Q: How does a small binder grip a patch where lysines and arginines mingle with prolines and a few exposed hydrophobic side chains? Charged groups are costly to strip of water, while nonpolar ones prefer cover. The target is a DUF167 family protein from Sulfurimonas sp.

Target sequence: MRARDLAHLFYEWEGDVLVVNILGTPAAKRDVIGKVKGNQLKVSVKAQPQNGKATDYMVVFLAKELGVSTSAIEVVYGRESIHKQLRIKAPKKLPDNIEFE

Starting 93-residue minibinder: SKEAEKFAQSEDYAVLVNLLKAMAAKAEGKEKAALLKFLAENMGDWFDEDDLDEDDDEAIAFGLKVLSLPSVQNYIKDKPELKAILKDFLKAQ

In silico complex, binder last:
Amino acid sequence: MRARDLAHLFYEWEGDVLVVNILGTPAAKRDVIGKVKGNQLKVSVKAQPQNGKATDYMVVFLAKELGVSTSAIEVVYGRESIHKQLRIKAPKKLPDNIEFE
Amino acid sequence: SKEAEKFAQSEDYAVLVNLLKAMAAKAEGKEKAALLKFLAENMGDWFDEDDLDEDDDEAIAFGLKVLSLPSVQNYIKDKPELKAILKDFLKAQ
């Protein structure tokens, strides 16, 4: 299995909804969409991990990066976990390691 | 243990990992080697040596506050190599 095939395993499309597995890094120096680690996309945010605040901040950050409103992003699980899954309705922009369907 | 596995899913665990990465970025010699070894052996899902942040004082400051949490203390208590690393770091501060 090639590295490209493994990278594709961290996300899939359900119609126009992007479903993505996230490895979240709160309290980071910068907000950044990072590299793939296993079946997860590493995403770092500056926000501290308190009562889901880092996840809420990440949703705002990703909404801007992907060209959608925050209401288009659902946290399927992991609001208070480093392992998260998000559903993103109709993103208009994508990071380099994700392809449009 | 079940508690350790649950903790490794938590955002407090991520902050601890960030603390250790920041310590490794600042450390030299044997201390750096011990930190890198611990990270690779125990926190490999999070750790990539190319991923070390230089001079991440914010991660250190926040991570030091997180050390007092019962969940973090419980994780540390049965890891003598980590305790030694943290003790040496805190002594140097």
């Amino acid at each position: 299995m090639r590295a490209r095939d493994l990278a594709h395993l961290f996300y899939e499309w359900e119609g126009d909804v992007l479903v993505v597995n996230i490895l979240g890094t709160p309290a980071a120096k910068r907000d950044v969409i990072g590299k793939v680690k296993g079946n997860q996309l590493k995403v770092s945010v500056k926000a501290q991990p308190q009562n889901g605040k880092a996840t809420d901040y990440m949703v705002v950050f990703l909404a801007k990066e992907l060209g959608v409103s925050t209401s288009a992003i659902e946290v399927v699980y992991g609001r208070e976990s480093i392992h998260k899954q998000l559903r993103i309705k109709a993103p208009k922009k994508l990071p380099d390691n994700i392809e449009f369907e | 243990s079940k508690e350790a596995e649950k903790f490794a899913q938590s955002e407090d665990y991520a902050v601890l990992v960030n603390l250790l990465k920041a310590m490794a970025a600042k450390a030299e010699g044997k201390e750096k080697a011990a930190l890198l070894k611990f990270l690779a052996e125990n926190m490999g899902d999070w750790f990539d040596e190319d991923d070390l942040d230089e001079d991440d004082d914010e991660a250190i400051a926040f991570g030091l506050k997180v050390l007092s949490l019962p969940s973090v203390q419980n994780y540390i208590k049965d890891k003598p190599e980590l305790k030694a690393i943290l003790k040496d770091f805190l002594k140097a501060q």

A: The binder has to accommodate both kinds of surface in one orientation. All structures and binding outcomes here are computational estimates, with no measurement behind them. Each mutant is compared with the reference, the best design so far.

Q: What does Glu11→Asp/Asp48→Glu do to the starting binder?

A: Predicted binding is reduced. An acid in helix 2 shortens and one in a loop lengthens, preserving charge. Neither design can be placed reliably on the target, so contacts offer no explanation.

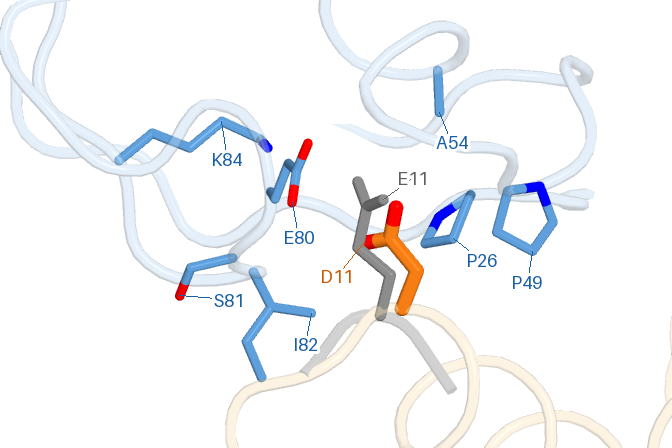
Glu11→Asp near target Pro26, Pro49 and Lys84, with the old side chain gray, the new one orange and target residues blue. Dashes in these pictures mark polar contacts in a single prediction; the text counts only contacts that most of the models share.

Q: And Trp46→Gln/Ala59→Ser?

A: The pair is predicted to be beneficial and becomes the reference. A defined binding mode emerges, with loop residue Gln46 lying against target Leu23 and Ile82 and hydrogen-bonding to target Thr25. Ser59, in helix 4, only grazes target Ala27 and Lys29. Replacing the bulky indole may let the loop settle, though neither mutation is tested alone.

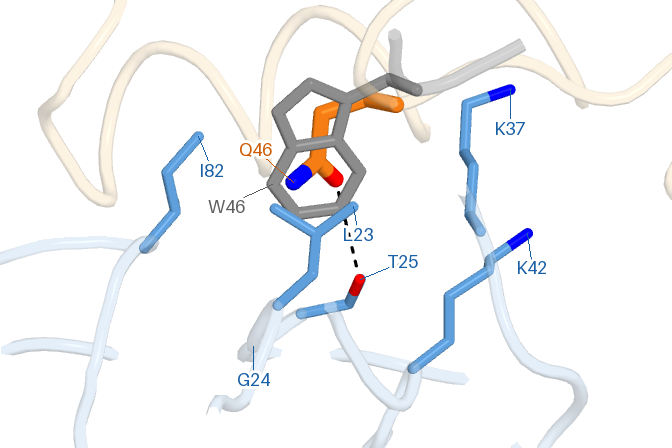
Trp46→Gln with target Leu23, Thr25 and Ile82.

Q: How does Ala8→Thr/Ala14→Arg fare?

A: The calculation strongly disfavors it. In the reference, Ala8 of helix 1 skims target Ile82, and Ala14 of helix 2 rests on target Pro26. The mutant has no dependable placement. Arginine may be too large for a space that suits a methyl group, but threonine could contribute.

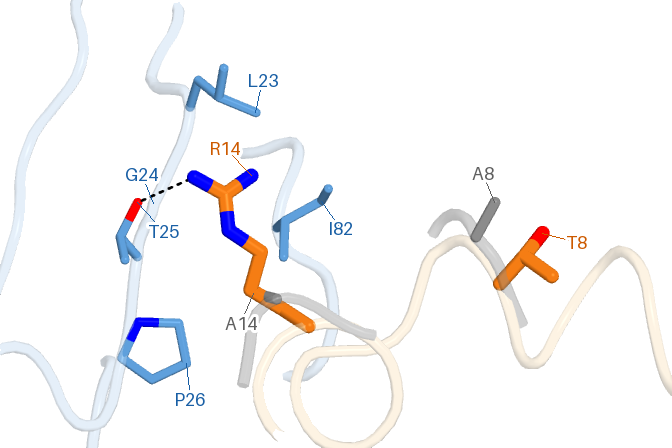
Ala8→Thr/Ala14→Arg with target Pro26 and Ile82.

Q: What about Glu11→Leu/Asp50→Met?

A: Predicted affinity decreases sharply. Glu11 normally sits against target Pro26, Pro49 and Glu80 and forms a salt bridge with target Lys84, while loop residue Asp50 pairs with target Lys35. Nonpolar replacements can make neither ion pair, which may be why the complex becomes ill-defined.

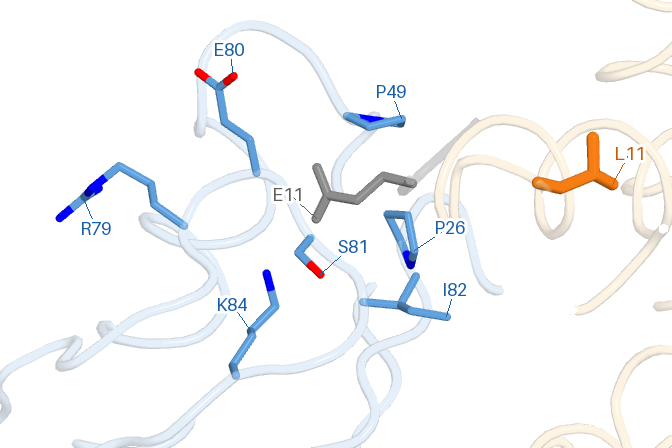
Glu11→Leu, laid onto the earlier design's pose, with target Pro26, Pro49 and Lys84.

Q: And Ala8→Val alone?

A: It is predicted to be neutral, so the reference keeps alanine. Both side chains only brush target Ile82, suggesting that the extra carbons find little to cover.

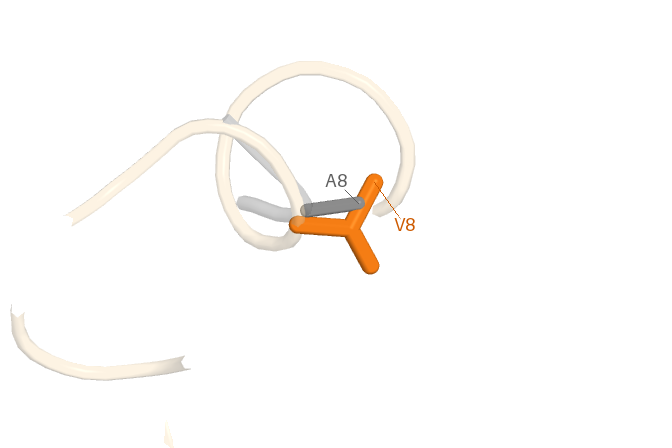
Ala8→Val, with no target residue close enough to draw.

Q: What happens with Asp55→Thr?

A: Predicted binding is improved, and this mutation is carried forward. Either residue makes only glancing contact with target Lys29, but neighboring binder Glu54 gains a backbone-to-backbone hydrogen bond with that lysine. The benefit may be indirect, with an uncharged, branched residue reshaping a very acidic loop.

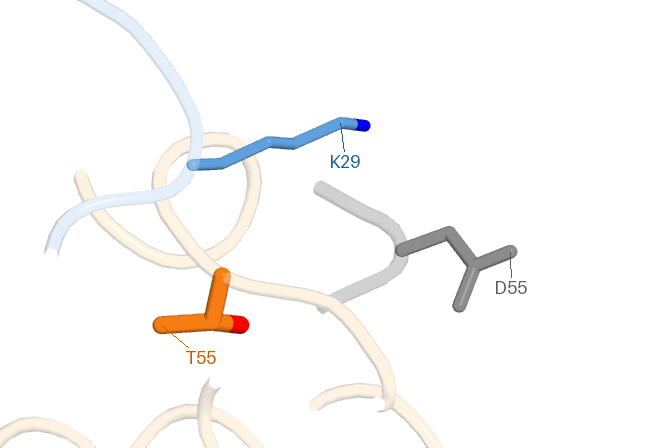
Asp55→Thr beside target Lys29, with the old binder laid onto the new pose.

Q: How about Gln9→Asn/Glu11→Ser?

A: That mutant is far less likely to bind, by the model. Gln9, in helix 1, makes backbone hydrogen bonds with target Ser81 and Ile82 and leans on target His83, while Glu11 reaches target Lys84. With both shortened, no reliable arrangement remains. Serine cannot replace the salt bridge, though asparagine's share of the loss is unknown.

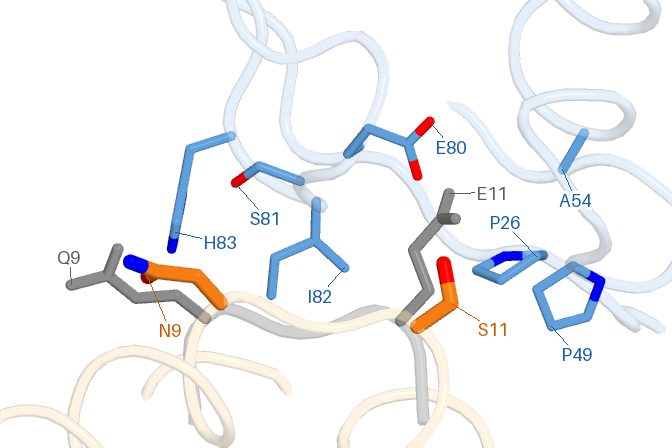
Gln9→Asn/Glu11→Ser with target Pro26, Ser81, Ile82 and His83.

Q: What does Asp45→Glu/Phe62→Tyr do?

A: Predicted affinity increases, making this the reference. Loop residue Asp45 hardly reaches target Leu23 and Lys37, whereas Glu45 hydrogen-bonds to target His83. Both Glu45 and binder Phe47 gain backbone hydrogen bonds with target Lys37. In helix 4, Tyr62 keeps phenylalanine's packing against target Ala27, Gln48 and Pro49 and adds a hydrogen bond to target Gln50. The longer acid, the new hydroxyl or both could be responsible.

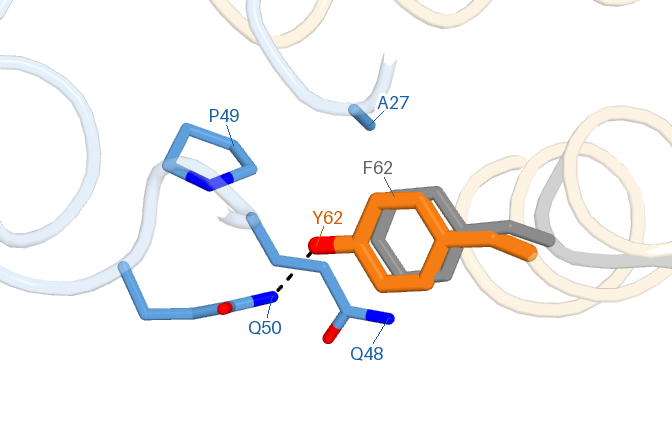
Phe62→Tyr with target Ala27, Gln48, Pro49 and Gln50.

Q: And Glu11→Ala/Ala14→Leu?

A: It is predicted to be strongly deleterious. Both original residues lie against target Pro26, and the mutant cannot be positioned with confidence. Alanine lacks the carboxylate that pairs with target Lys84, and leucine may crowd the proline.

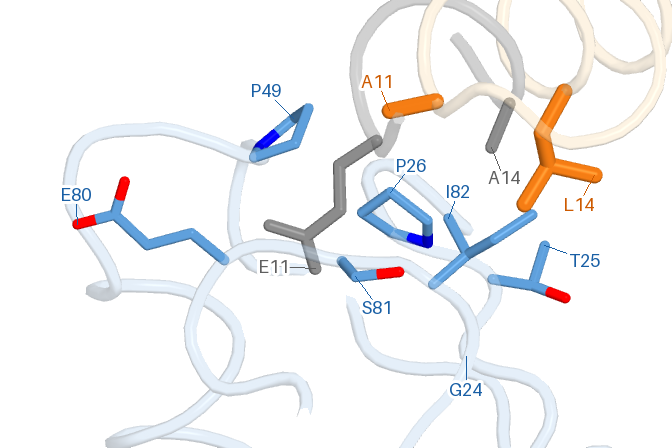
Glu11→Ala/Ala14→Leu with target Pro26, Pro49 and Glu80.

Q: What of Ala14→Leu/Asp53→Glu?

A: Predicted binding is greatly reduced. In the reference, Ala14 meets target Pro26, and loop residue Asp53 forms salt bridges with target Lys29 and Arg30. The mutant's placement is uncertain even though its charge is preserved. Crowding at position 14 would fit every substitution seen there, but the longer acid could also disturb the ion pairs.

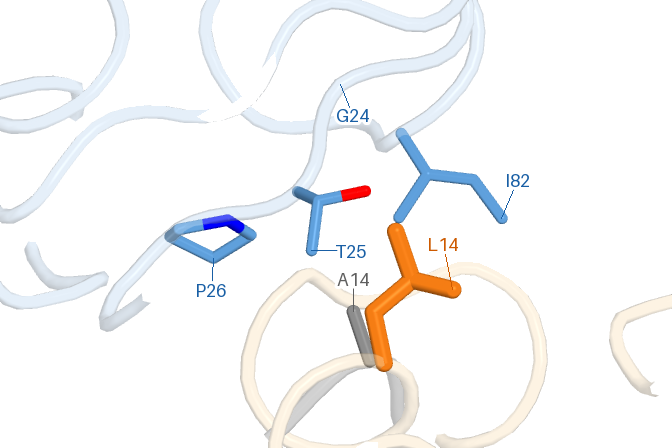
Ala14→Leu with target Gly24, Thr25, Pro26 and Ile82.

Q: How does Gln9→Glu/Gln46→Ile come out?

A: It is favored by the calculation and becomes the reference. Glu9 keeps the backbone bonds and the packing against target His83, but loses a hydrogen bond to that histidine. Ile46 gives up hydrogen bonds to target Thr25 and the target Gly24 backbone while staying against target Ile82. Meanwhile, binder Asp48 gains packing and a salt bridge with target Lys37. Nonpolar contact and the new ion pair plausibly outweigh the lost bonds.

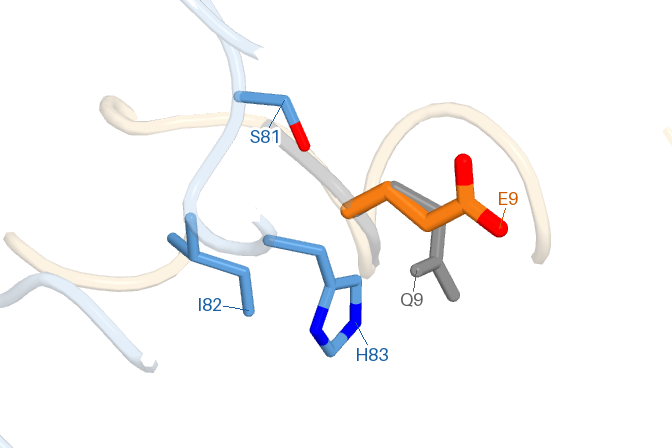
Gln9→Glu with target Ser81, Ile82 and His83.

Q: And Glu9→Lys/Glu45→Asp?

A: Predicted binding is essentially unchanged, and the reference stays. Lys9 retains the contacts with target Ser81, Ile82 and His83 despite the charge reversal, as expected if they depend largely on backbone. Asp45 loses the hydrogen bond to target His83 and just grazes target Leu23 and Lys37. That bond seems dispensable, unless the mutations offset each other.

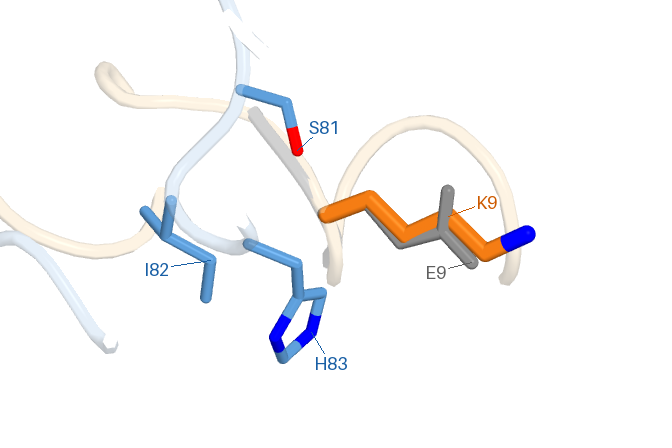
Glu9→Lys with target Ser81, Ile82 and His83.

Q: What about Glu11→Asp/Asp51→Glu?

A: Predicted affinity decreases. Asp11 still meets target Pro26 and Pro49, but loses target Glu80, Ser81 and the Lys84 salt bridge. Loop position 51 pairs with target Lys42 either way. Binder Ile46 gains a backbone hydrogen bond with that lysine, while Tyr62 loses its bond to target Gln50. Insufficient reach at position 11 is a likely cause, though it is not isolated.

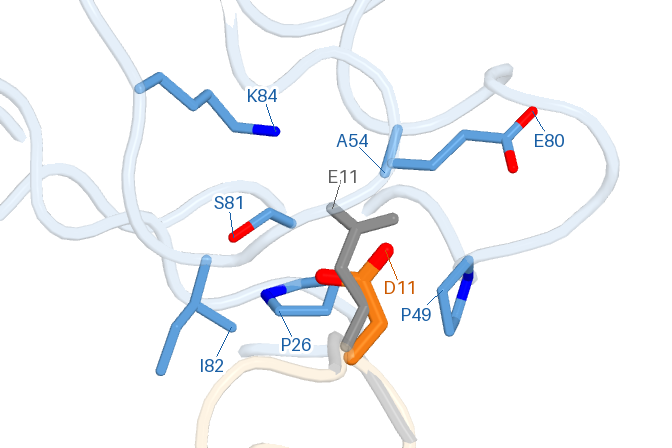
Glu11→Asp with target Pro26, Pro49, Glu80 and Lys84.

Q: And Glu11→Ile by itself?

A: This mutation is predicted to be deleterious. Isoleucine contacts target Pro26 and Glu80 but loses target Pro49, Ser81 and the Lys84 ion pair, and Tyr62 again loses its bond to target Gln50. New hydrogen bonds from binder Asn18 and Ser59 to the target Ala27 backbone apparently do not compensate. Nonpolar packing alone seems a poor substitute for glutamate.

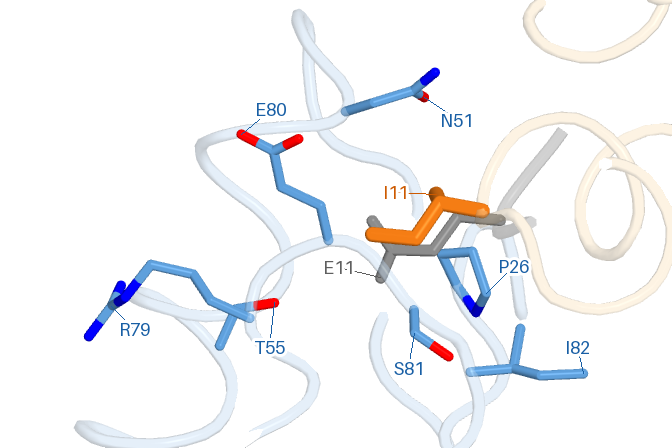
Glu11→Ile with target Pro26, Glu80 and Ser81.

Q: What does Glu45→Phe/Asp50→Leu give?

A: A large reduction in predicted binding. Phe45 trades the hydrogen bond with target His83 for packing against target Ile82. Asp50 lightly contacts target Lys35, whereas Leu50 has no consistent partner. Binder Asp48 also loses its packing on target Lys37 and its salt bridges to target Lys37 and Lys42, so a more hydrophobic loop may sit poorly against these lysines.

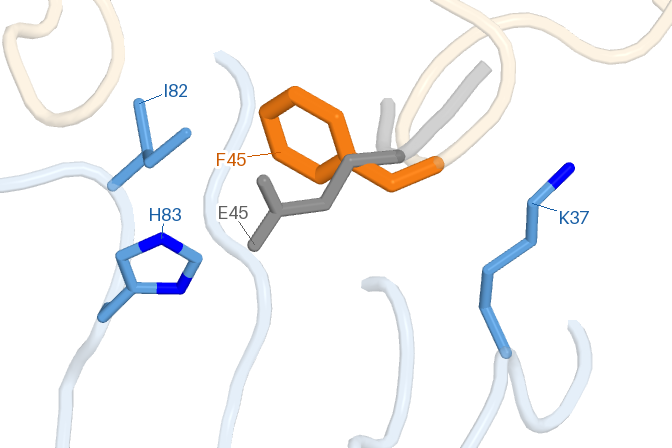
Glu45→Phe with target Lys37, Ile82 and His83.

Q: How about Glu45→Tyr/Asp53→Glu?

A: By the model, it is much less likely to bind. Tyr45 rests on target His83 without glutamate's hydrogen bond. Position 53 loses a backbone hydrogen bond with target Arg30 and only skims target Lys29. Binder Lys21 now approaches target Lys42, a potential repulsion, and Tyr62 loses its bond to target Gln50. The cost may be spread across the interface.

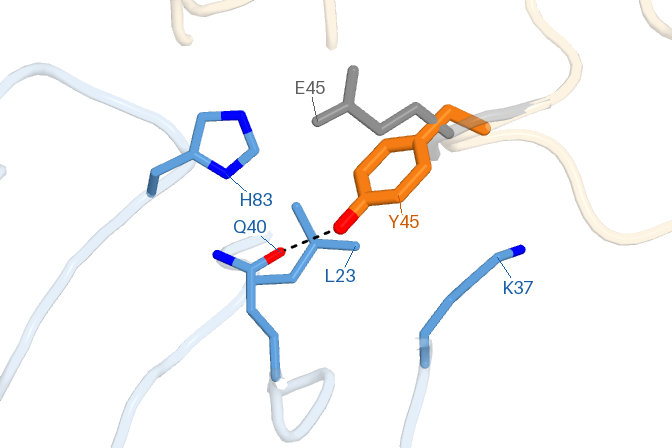
Glu45→Tyr with target Leu23, Lys37 and His83.

Q: And Ala8→Leu/Phe47→Tyr?

A: The pair is heavily disfavored by the calculation. Position 8 still only brushes target Ile82, and loop position 47 loses its faint contact with target Lys37, which explains little. Elsewhere, binder Asn18 loses its hydrogen bond to the target Pro26 backbone, and binder Gly44 and Asp48 lose a backbone bond and packing, respectively, with target Lys37. Although binder Glu54 gains a salt bridge to target Lys42, the pattern suggests an unfavorable shift in how the binder sits.

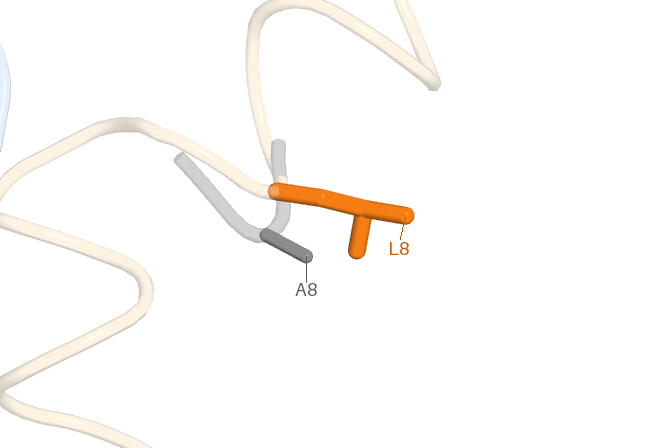
Ala8→Leu, with no target residue near enough to show.

Q: Which design is best overall?

A: The one carrying Gln9→Glu/Asp45→Glu/Trp46→Ile/Asp55→Thr/Ala59→Ser/Phe62→Tyr. Its predicted binding is greatly improved over the start, and its interface is modelled with confidence.

Final sequence: SKEAEKFAESEDYAVLVNLLKAMAAKAEGKEKAALLKFLAENMGEIFDEDDLDETDDESIAYGLKVLSLPSVQNYIKDKPELKAILKDFLKAQ

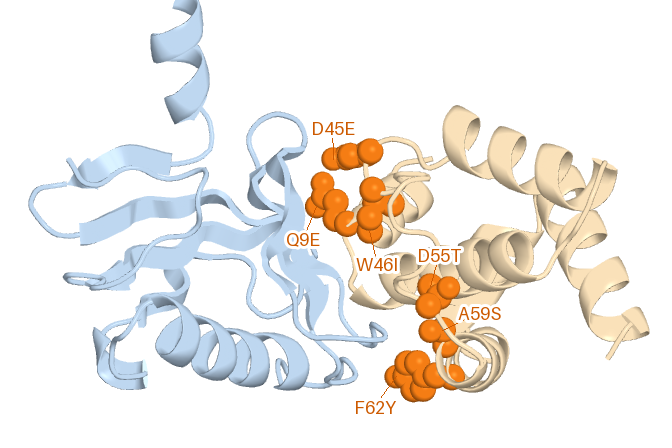
The final complex, with the target pale blue, the binder pale orange and side chains that differ from the start as orange spheres.

Q: So what does this target want from a binder?

A: The predictions favor glutamate at binder position 11, long enough to lie across target Pro26 and Pro49 and reach target Lys84. Nearby, they favor a small residue at 14, with Val15 against target Pro49 and Asn18 bonding to the target Pro26 backbone. Position 9 makes backbone bonds with target Ser81 and Ile82 and appears to accept either charge. Nonpolar Ile46 covers target Ile82, and Tyr62 offers a ring and a hydroxyl to the target loop around Pro49.

They also favor an acidic binder loop, with Asp48 and Asp51 serving target Lys37 and Lys42, an acid at 45, and backbone bonds at 44, 53 and 54. Not every acid is needed, as Thr55 shows. The predictions argue against replacing Glu11 and, on the weaker evidence of paired mutations, against bulk at 14, aromatics at 45, hydrophobic residues at 50 and a longer acid at 53.